# Side-chain edits in a minibinder against ferredoxin

A loop cysteine, flanked by alanine and glycine, is the most distinctive residue of this site on the target, a ferredoxin from Enterococcaceae. The binder is a helical protein of 94 residues. All structures and outcomes below are computed predictions that no experiment has verified.

Target sequence: MKCEIIPDRCIACGLCQTIAPEIFDYTDDGLVLFVGEPEATHEFIPESQQDAVIQSAKRCPSHAILYQNS

Starting binder: SSEPSIKSLIELADIVMEAVKALKKLKPEVKNQVEEALDQAKDILKKAKTGAEAAKDLDKLEKKFDPKKQPMAVKVARVLKELAEKVAEIEAAS

A model of the two together, with the target as the first chain:
Amino acid sequence: MKCEIIPDRCIACGLCQTIAPEIFDYTDDGLVLFVGEPEATHEFIPESQQDAVIQSAKRCPSHAILYQNS
Amino acid sequence: SSEPSIKSLIELADIVMEAVKALKKLKPEVKNQVEEALDQAKDILKKAKTGAEAAKDLDKLEKKFDPKKQPMAVKVARVLKELAEKVAEIEAAS
Repeated sequence: MKCEIIPDRCIACGLCQTIAPEIFDYTDDGLVLFVGEPEATHEFIPESQQDAVIQSAKRCPSHAILYQNS
Repeated sequence: SSEPSIKSLIELADIVMEAVKALKKLKPEVKNQVEEALDQAKDILKKAKTGAEAAKDLDKLEKKFDPKKQPMAVKVARVLKELAEKVAEIEAAS
């Protein structure tokens, strides 16, 4: 699974970090980032985290989290 | 129930409000903007009879905020407006 984030769409809700804390964090402006790679816009998602990323994408009200199954 | 409605947008606004209040490292200015925009948007949604009415009033809310001083408030109002437009499309299709 490949995940893309679009921080400019983010409304600072933090739901993605709450649902998938090993994948997502947020800036002090509340914009989504990838844990460990805060400047990346794309990451490969390990199998153990794929369900959490899917739920984060579904729950994101501004569609700032996109994913593709590989 | 599985489709977006005005009620589901009110519930979303409540969920986002609770989530933003729990963020520990969020700048107070950003938090205040999100909270202000959500409070006013929720009042609009509670008074609206249709998604189209909600979208019209949320457009006014978006334009009320100064995008230079309150950029996150503008974005919150815009996102809820776009969701209300989706509700209006579903209502028109039924």

Every edit is in the binder. Each variant is built on and compared with the best design so far, called the template.

## Val20Leu/Leu23Glu/Lys25Arg/Leu26Lys

Val20 grazes target Ala12 and Cys13. In the following binder loop, Leu23 rests on target Gly14 and Tyr26, Lys25 pairs with target Asp25 and hydrogen-bonds to the Tyr26 backbone, and Leu26 meets target Asp29. The edits leave the predicted hold looser.

Leu20 only brushes target Ala12. Glu23 hydrogen-bonds to target Tyr26 but leaves Gly14, Arg25 keeps the salt bridge without the backbone bond, and Lys26 shifts to target Ala12 and Gly30. The new polar contacts apparently do not repay the losses.

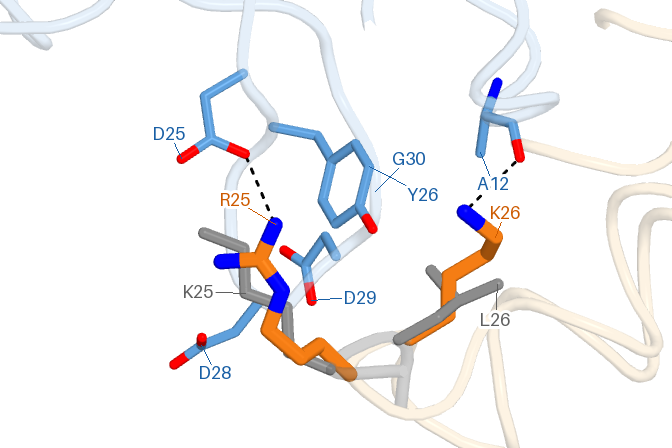
Leu26Lys and Lys25Arg near target Ala12, Asp25, Tyr26 and Asp29, with old side chains gray, new ones orange and target residues blue. Each close-up shows one of several predicted models, with close polar atoms joined by dashes; the description keeps to bonds found in a majority of the models.

## Val20Ala/Leu26Phe/Val79Ile/Leu83Phe

Val20 lies near target Cys13 and Leu26 against target Asp29. In helix 4, Val79 contacts target Ile11 and Ser62, while Leu83 grazes target Pro61. Introducing these edits brings a large decline in predicted binding.

No reliable pose emerges. Three side chains grow, so crowding is possible, but no single edit can be blamed.

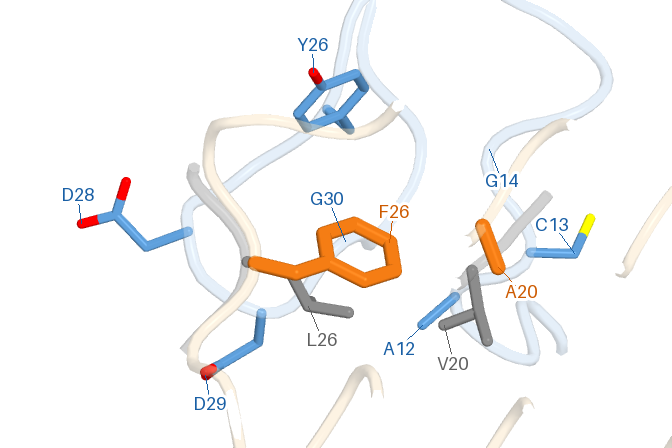
Leu26Phe and Val20Ala near target Ala12, Cys13 and Asp29.

## Ile15Asp

Ile15, in helix 1, leans on target Leu15. With aspartate in its place, the binder is predicted to bind about the same.

Asp15 forms a salt bridge with target Arg59, and binder Lys25 gains a backbone bond to target Tyr26. These gains probably just offset the lost hydrophobic contact. The template keeps isoleucine.

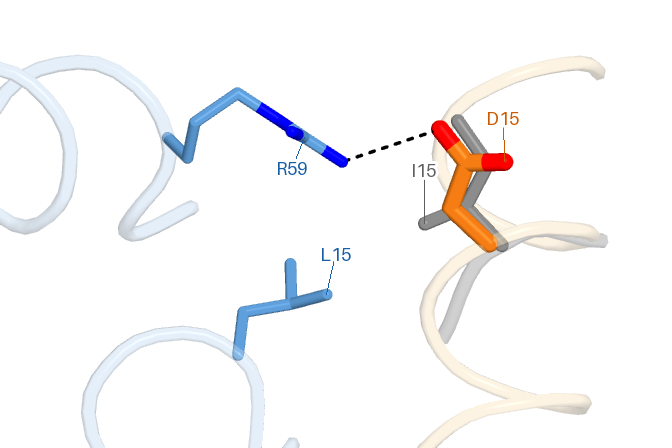
Ile15Asp beside target Leu15 and Arg59.

## Lys27Tyr

Lys27 lies along target Asp28 and Asp29, bonding backbone to backbone with the first and forming a salt bridge with the second. For Lys27Tyr, predicted binding is down.

Tyr27 keeps the packing and backbone bond, and binder Met72 gains target Ala12, but the salt bridge disappears. This acidic target loop likely prefers a positive partner.

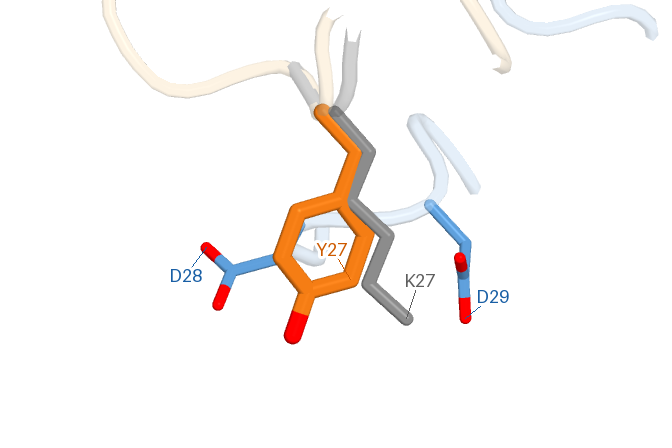
Lys27Tyr beside target Asp28 and Asp29.

## Glu3Ile/Ile15Asp/Val16Ile/Leu23Met

Glu3 has no lasting target contact. Ile15 touches target Leu15, Val16 target Cys13, and Leu23 target Gly14 and Tyr26. Bearing these edits, the binder is predicted to bind much more strongly, and it becomes the template.

Ile3 stays clear of the target, and Asp15 pairs with target Arg59. Ile16 spans target Cys13 and Leu15, while Met23 adds target Ala12. Binder Ala19, Val20 and Met72 settle onto target Gly14, Cys13 and Ala12 respectively, although Leu12 leaves target Pro61. Fuller nonpolar coverage around the cysteine is a plausible cause. Ile15Asp alone was neutral, and the other edits are not separated.

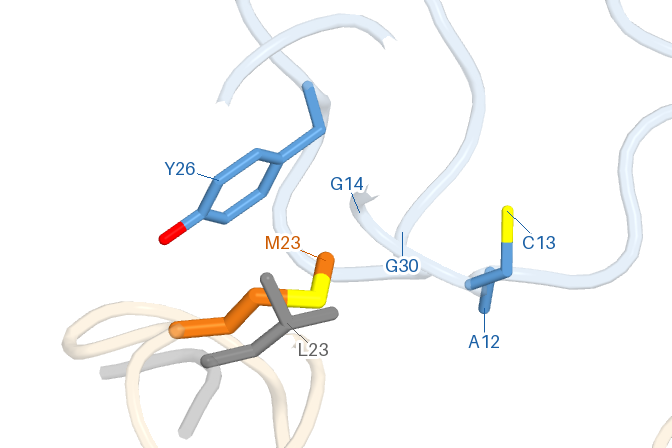
Leu23Met near target Ala12, Cys13, Gly14 and Tyr26.

## Leu26Asp/Lys27Arg

Leu26 rests on target Asp29, and Lys27 bonds to target Asp28 and Asp29. Following these edits, the binder is expected to bind far less tightly.

Asp26 makes no stable contact. Arg27 lies against the target loop without the backbone bond or salt bridge, and binder Ala19 and Met23 lose target Gly14. Repulsion between acidic side chains may displace the binder loop. The template is unchanged.

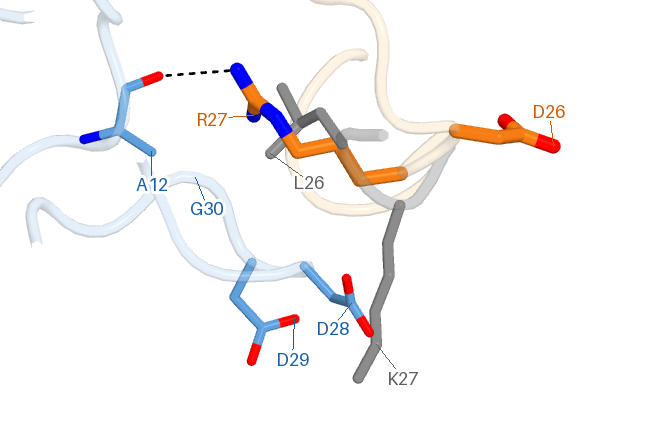
Lys27Arg and Leu26Asp near target Asp28, Asp29 and Gly30.

## Lys25Tyr/Val79Phe

Lys25 engages target Asp25 and Tyr26, while Val79 sits against target Ile11, Pro61 and Ser62. This pair leaves the modelled hold much looser.

The complex has no dependable arrangement. Tyrosine cannot supply the salt bridge, and phenylalanine may be too large for the valine's space. Either could be responsible.

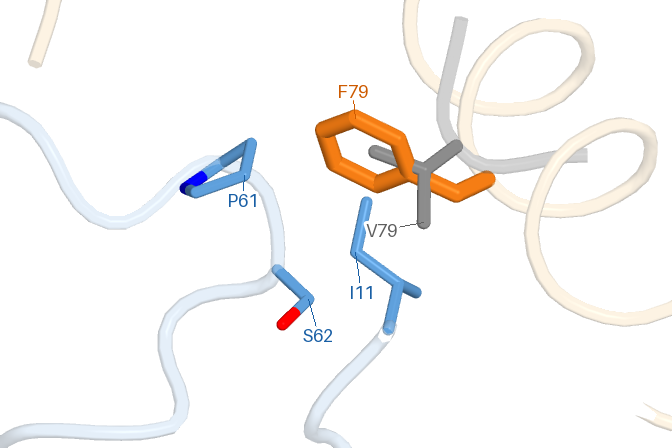
Val79Phe near target Ile11, Pro61 and Ser62.

## Ile16Arg/Ala19Pro/Val30Ser/Val76Pro

Ile16 covers target Cys13 and Leu15, Ala19 target Gly14, Val30 target Asp29, and Val76 target Ile11. Introducing these edits produces a steep decline in computed binding.

The binder cannot be placed with confidence. Prolines may disrupt helices 1 and 4 by removing backbone hydrogen bonds, and arginine brings charge to a nonpolar patch.

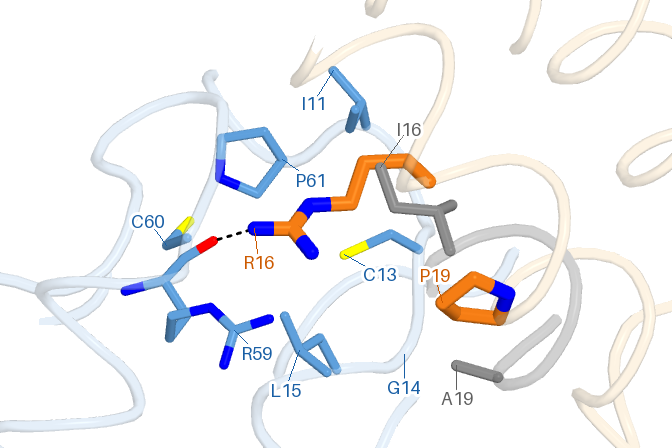
Ile16Arg and Ala19Pro near target Cys13, Gly14, Leu15 and Arg59.

## Asp15Glu/Lys25Met/Lys75Leu/Val79Phe

Asp15 pairs with target Arg59 and Lys25 with target Asp25. Lys75 hydrogen-bonds to the backbone of target Asp8 and Cys10, and Val79 contacts target Ile11, Pro61 and Ser62. With these edits in place, predicted binding is far worse.

No trustworthy pose results. Neither methionine nor leucine can make a lysine's polar side-chain bonds, and Phe79 may again crowd the interface.

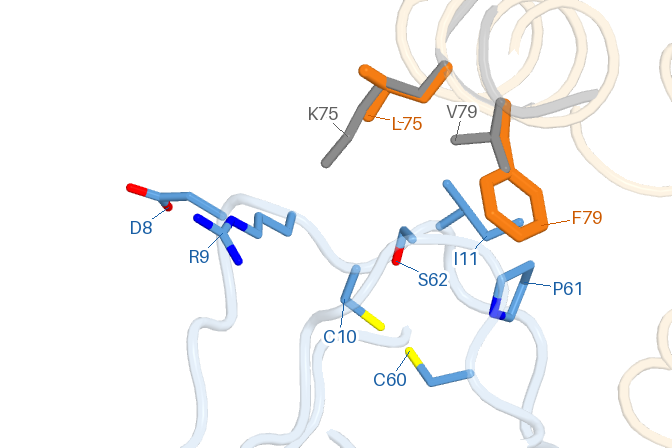
Val79Phe and Lys75Leu, overlaid on the template's pose, near target Asp8, Cys10, Ile11 and Pro61.

## Asp15Ile/Ile16Val/Val20Ala/Met23Val

Asp15 pairs with target Arg59, while Ile16, Val20 and Met23 together cover target Ala12 through Leu15, with Met23 also on target Tyr26. For this variant, predicted binding is sharply down.

Ile15 trades the salt bridge for target Leu15. Val16 retains only target Cys13, Ala20 merely brushes target Ala12, and Val23 retains only target Tyr26. Binder Lys24 loses a backbone bond to target Tyr26, and Met72 leaves target Ala12. The shorter side chains probably leave the cysteine loop poorly covered.

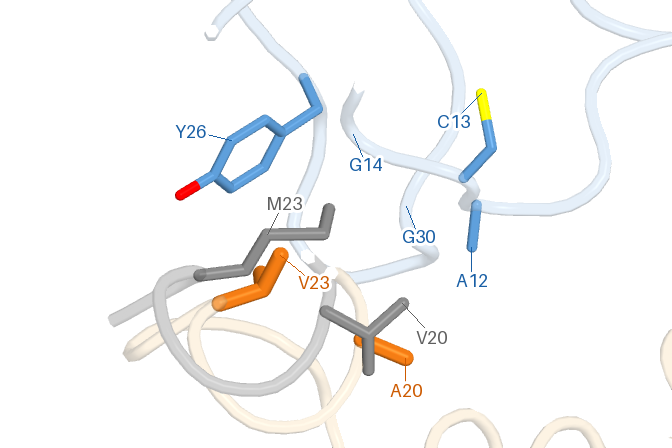
Met23Val and Val20Ala near target Ala12, Cys13, Gly14 and Tyr26.

## Met23Phe/Lys75Pro

Met23 touches target Ala12, Gly14 and Tyr26, and Lys75 bonds to the backbone of target Asp8 and Cys10. Bearing both edits, the binder is expected to bind much less strongly.

Its position on the target is unresolved. Proline removes the lysine's amino group and may distort helix 4, while a rigid ring may fit less well than flexible methionine.

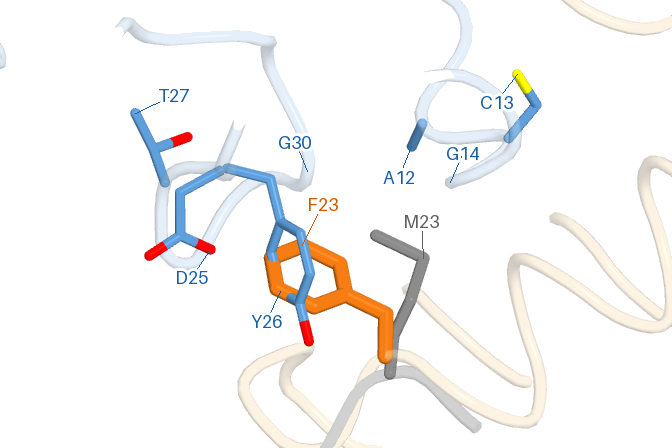
Met23Phe, overlaid on the template's pose, near target Ala12, Gly14 and Tyr26.

## Ala19Thr

Ala19, in helix 1, faces target Gly14. Following Ala19Thr, the binder is predicted to bind about as tightly as the template.

Thr19 keeps that contact, while binder Ile16 loses target Leu15. Glycine has no side chain and seems to leave room for either small residue. The template keeps alanine.

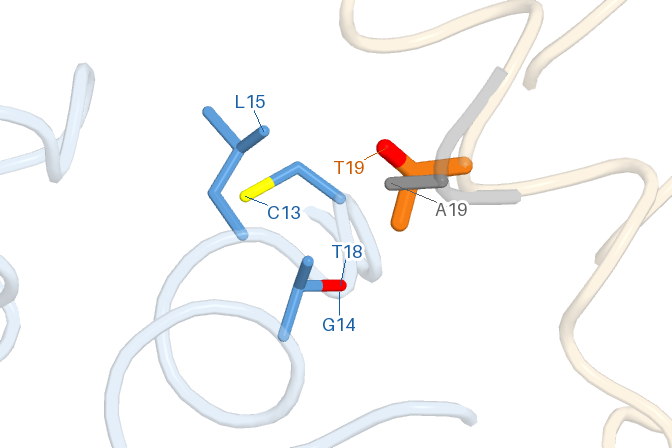
Ala19Thr near target Cys13, Gly14, Leu15 and Thr18.

## Glu18Val

Glu18, also in helix 1, has no persistent target contact. Glu18Val leaves the predicted hold tighter and is carried forward.

Val18 makes no persistent contact either, so the contacts do not explain the gain. Removing a negative charge may help against an acidic target.

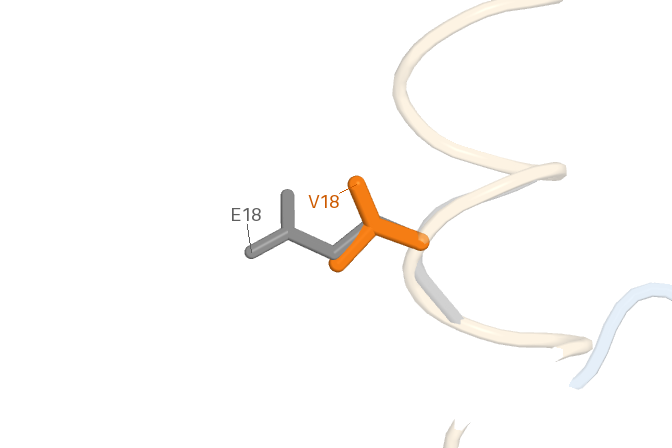
Glu18Val, with no target residue close enough to draw.

## Ala13Leu/Ala19Thr

Ala13 has no regular contact with the target, and Ala19 faces target Gly14. Introducing both edits improves predicted binding, and this variant becomes the template.

Leu13 stays off the target, and Thr19 rests on target Gly14. In helix 4, Lys75 gains packing against target Ile11, and Leu83 against target Pro61. Because Ala19Thr was neutral on an earlier template, Leu13 may be the contributor, perhaps by adjusting how the binder's helices sit together.

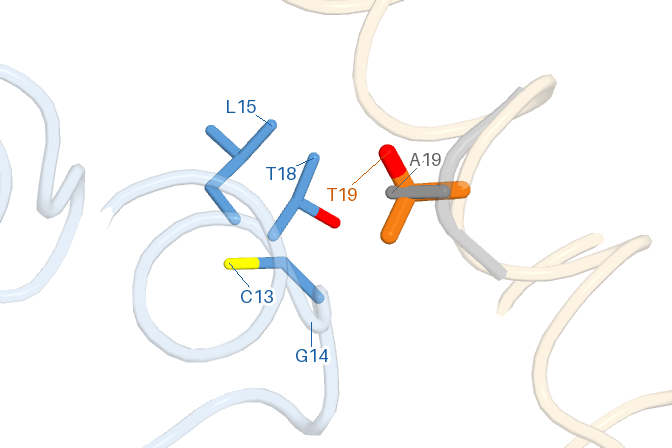
Ala19Thr beside target Cys13, Gly14, Leu15 and Thr18.

## Ala48Ser

Ala48 occupies a binder loop away from the interface. With serine in place, modelled binding is essentially the same.

Ser48 likewise makes no steady contact, which probably explains the indifference. The edit is not retained.

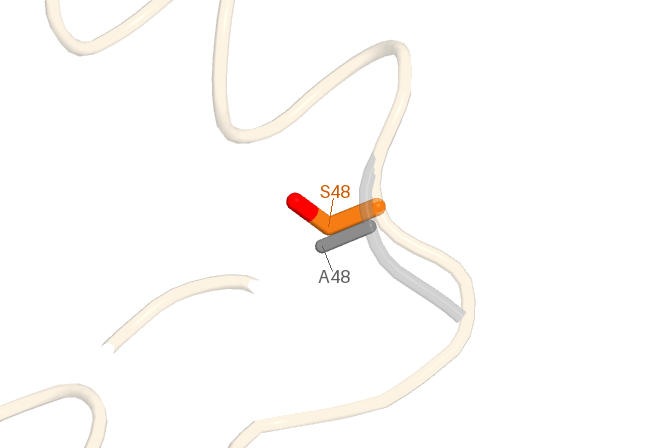
Ala48Ser, with no target residue within drawing range.

## Leu83Asn

Leu83, in helix 4, lies against target Pro61. For Leu83Asn, predicted binding is roughly flat.

Asn83 hydrogen-bonds to the backbone of target Pro61, apparently an even exchange for nonpolar packing. The template keeps leucine.

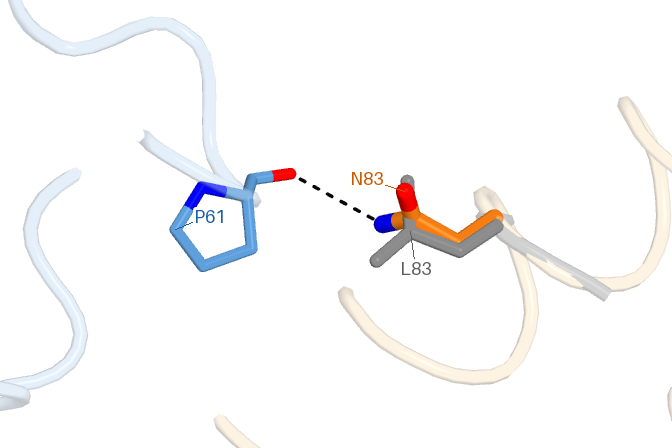
Leu83Asn beside target Pro61.

## Ile16Phe/Lys25Leu/Leu26Phe/Lys75Arg

Ile16 covers target Cys13 and Leu15, Lys25 engages target Asp25 and Tyr26, and Leu26 meets target Asp29. Lys75 contacts target Asp8, Cys10 and Ile11. Bearing these edits, the binder is predicted to bind far less strongly.

Phe16 adds target Pro61, Phe26 adds target Ala12 and Gly30, and Arg75 preserves the lysine's contacts. Leu25, however, only grazes target Asp28. Binder Met23 shifts from target Ala12 to Gly30, and Leu83 leaves target Pro61. Losing Lys25's polar bonds is a likely cost, although the bulky rings may also disturb the fit.

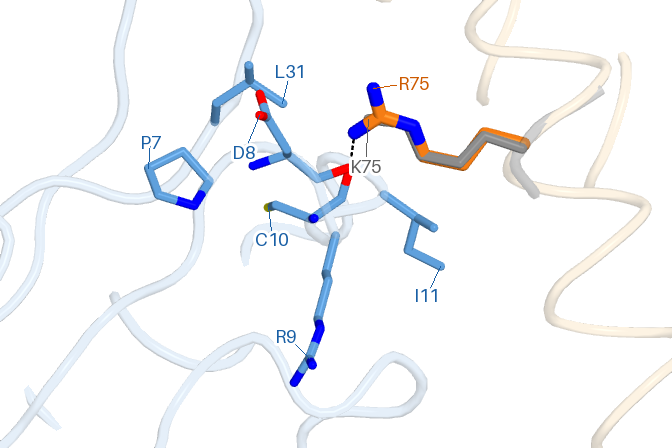
Lys75Arg near target Asp8, Arg9, Cys10 and Ile11.

## Met17Leu/Thr19Ala/Lys31Arg/Ala48Ser

Thr19 rests on target Gly14, while Met17, Lys31 and Ala48 have no stable target contacts. Following these edits, the binder is expected to bind about as tightly as the template, which stays in place.

Ala19 touches target Gly14 and Leu15, and the other new residues remain off the interface. Alanine and threonine again appear interchangeable at position 19.

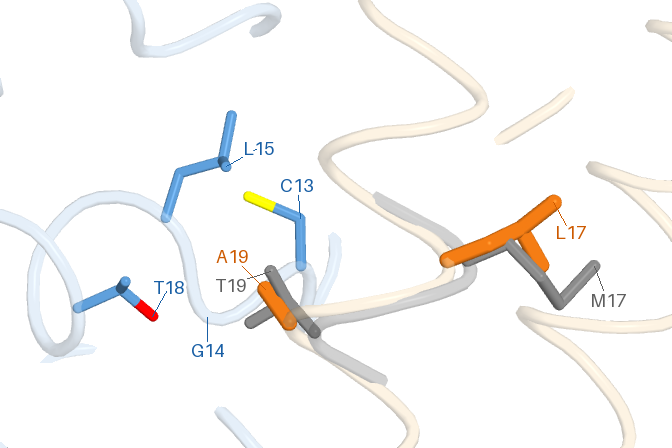
Thr19Ala and Met17Leu, with target Cys13, Gly14, Leu15 and Thr18 drawn.

## The resulting design

The best design carries Glu3Ile/Ala13Leu/Ile15Asp/Val16Ile/Glu18Val/Ala19Thr/Leu23Met. It is predicted to bind far better than the starting binder, with a confidently modelled interface. At the periphery, binder Ser1 hydrogen-bonds to the backbone of target Lys58, and binder Lys86 to target His63.

Final binder: SSIPSIKSLIELLDDIMVTVKAMKKLKPEVKNQVEEALDQAKDILKKAKTGAEAAKDLDKLEKKFDPKKQPMAVKVARVLKELAEKVAEIEAAS

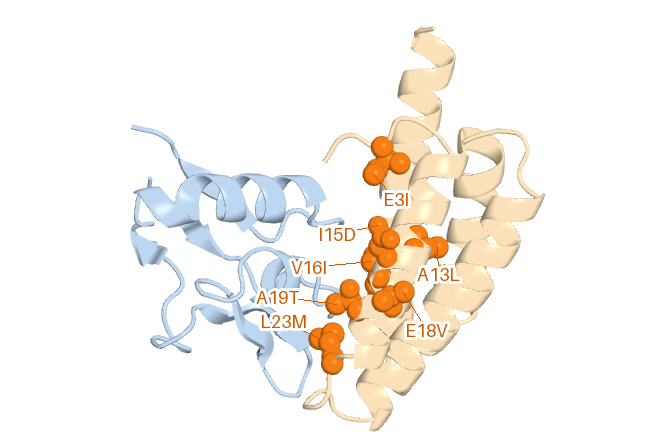
The whole final complex, with the target pale blue, the binder pale orange and side chains that differ from the start as orange spheres.

## What the predictions favor

The predictions favor close nonpolar coverage of target Ala12 through Leu15, supplied by binder Ile16, Val20 and Met23, with alanine or threonine at position 19. Around target Ile11, the favored design keeps Met72, Val76 and Val79.

Polar contacts border this patch. Binder Lys27 pairs with target Asp29 and has direct support from a single edit. Lys25 pairs with target Asp25 and Lys75 bonds to the target backbone, though both were replaced only in combinations. Position 15 accepts aspartate toward target Arg59, and position 83 accepts leucine or asparagine at target Pro61. Val18 and possibly Leu13 help without steady target contact.

Changes to avoid, judged mostly from combined edits, are removing those lysines, placing acid at binder position 26, shrinking the side chains over target Cys13, adding phenylalanine at the interface, and putting proline in the contacting helices.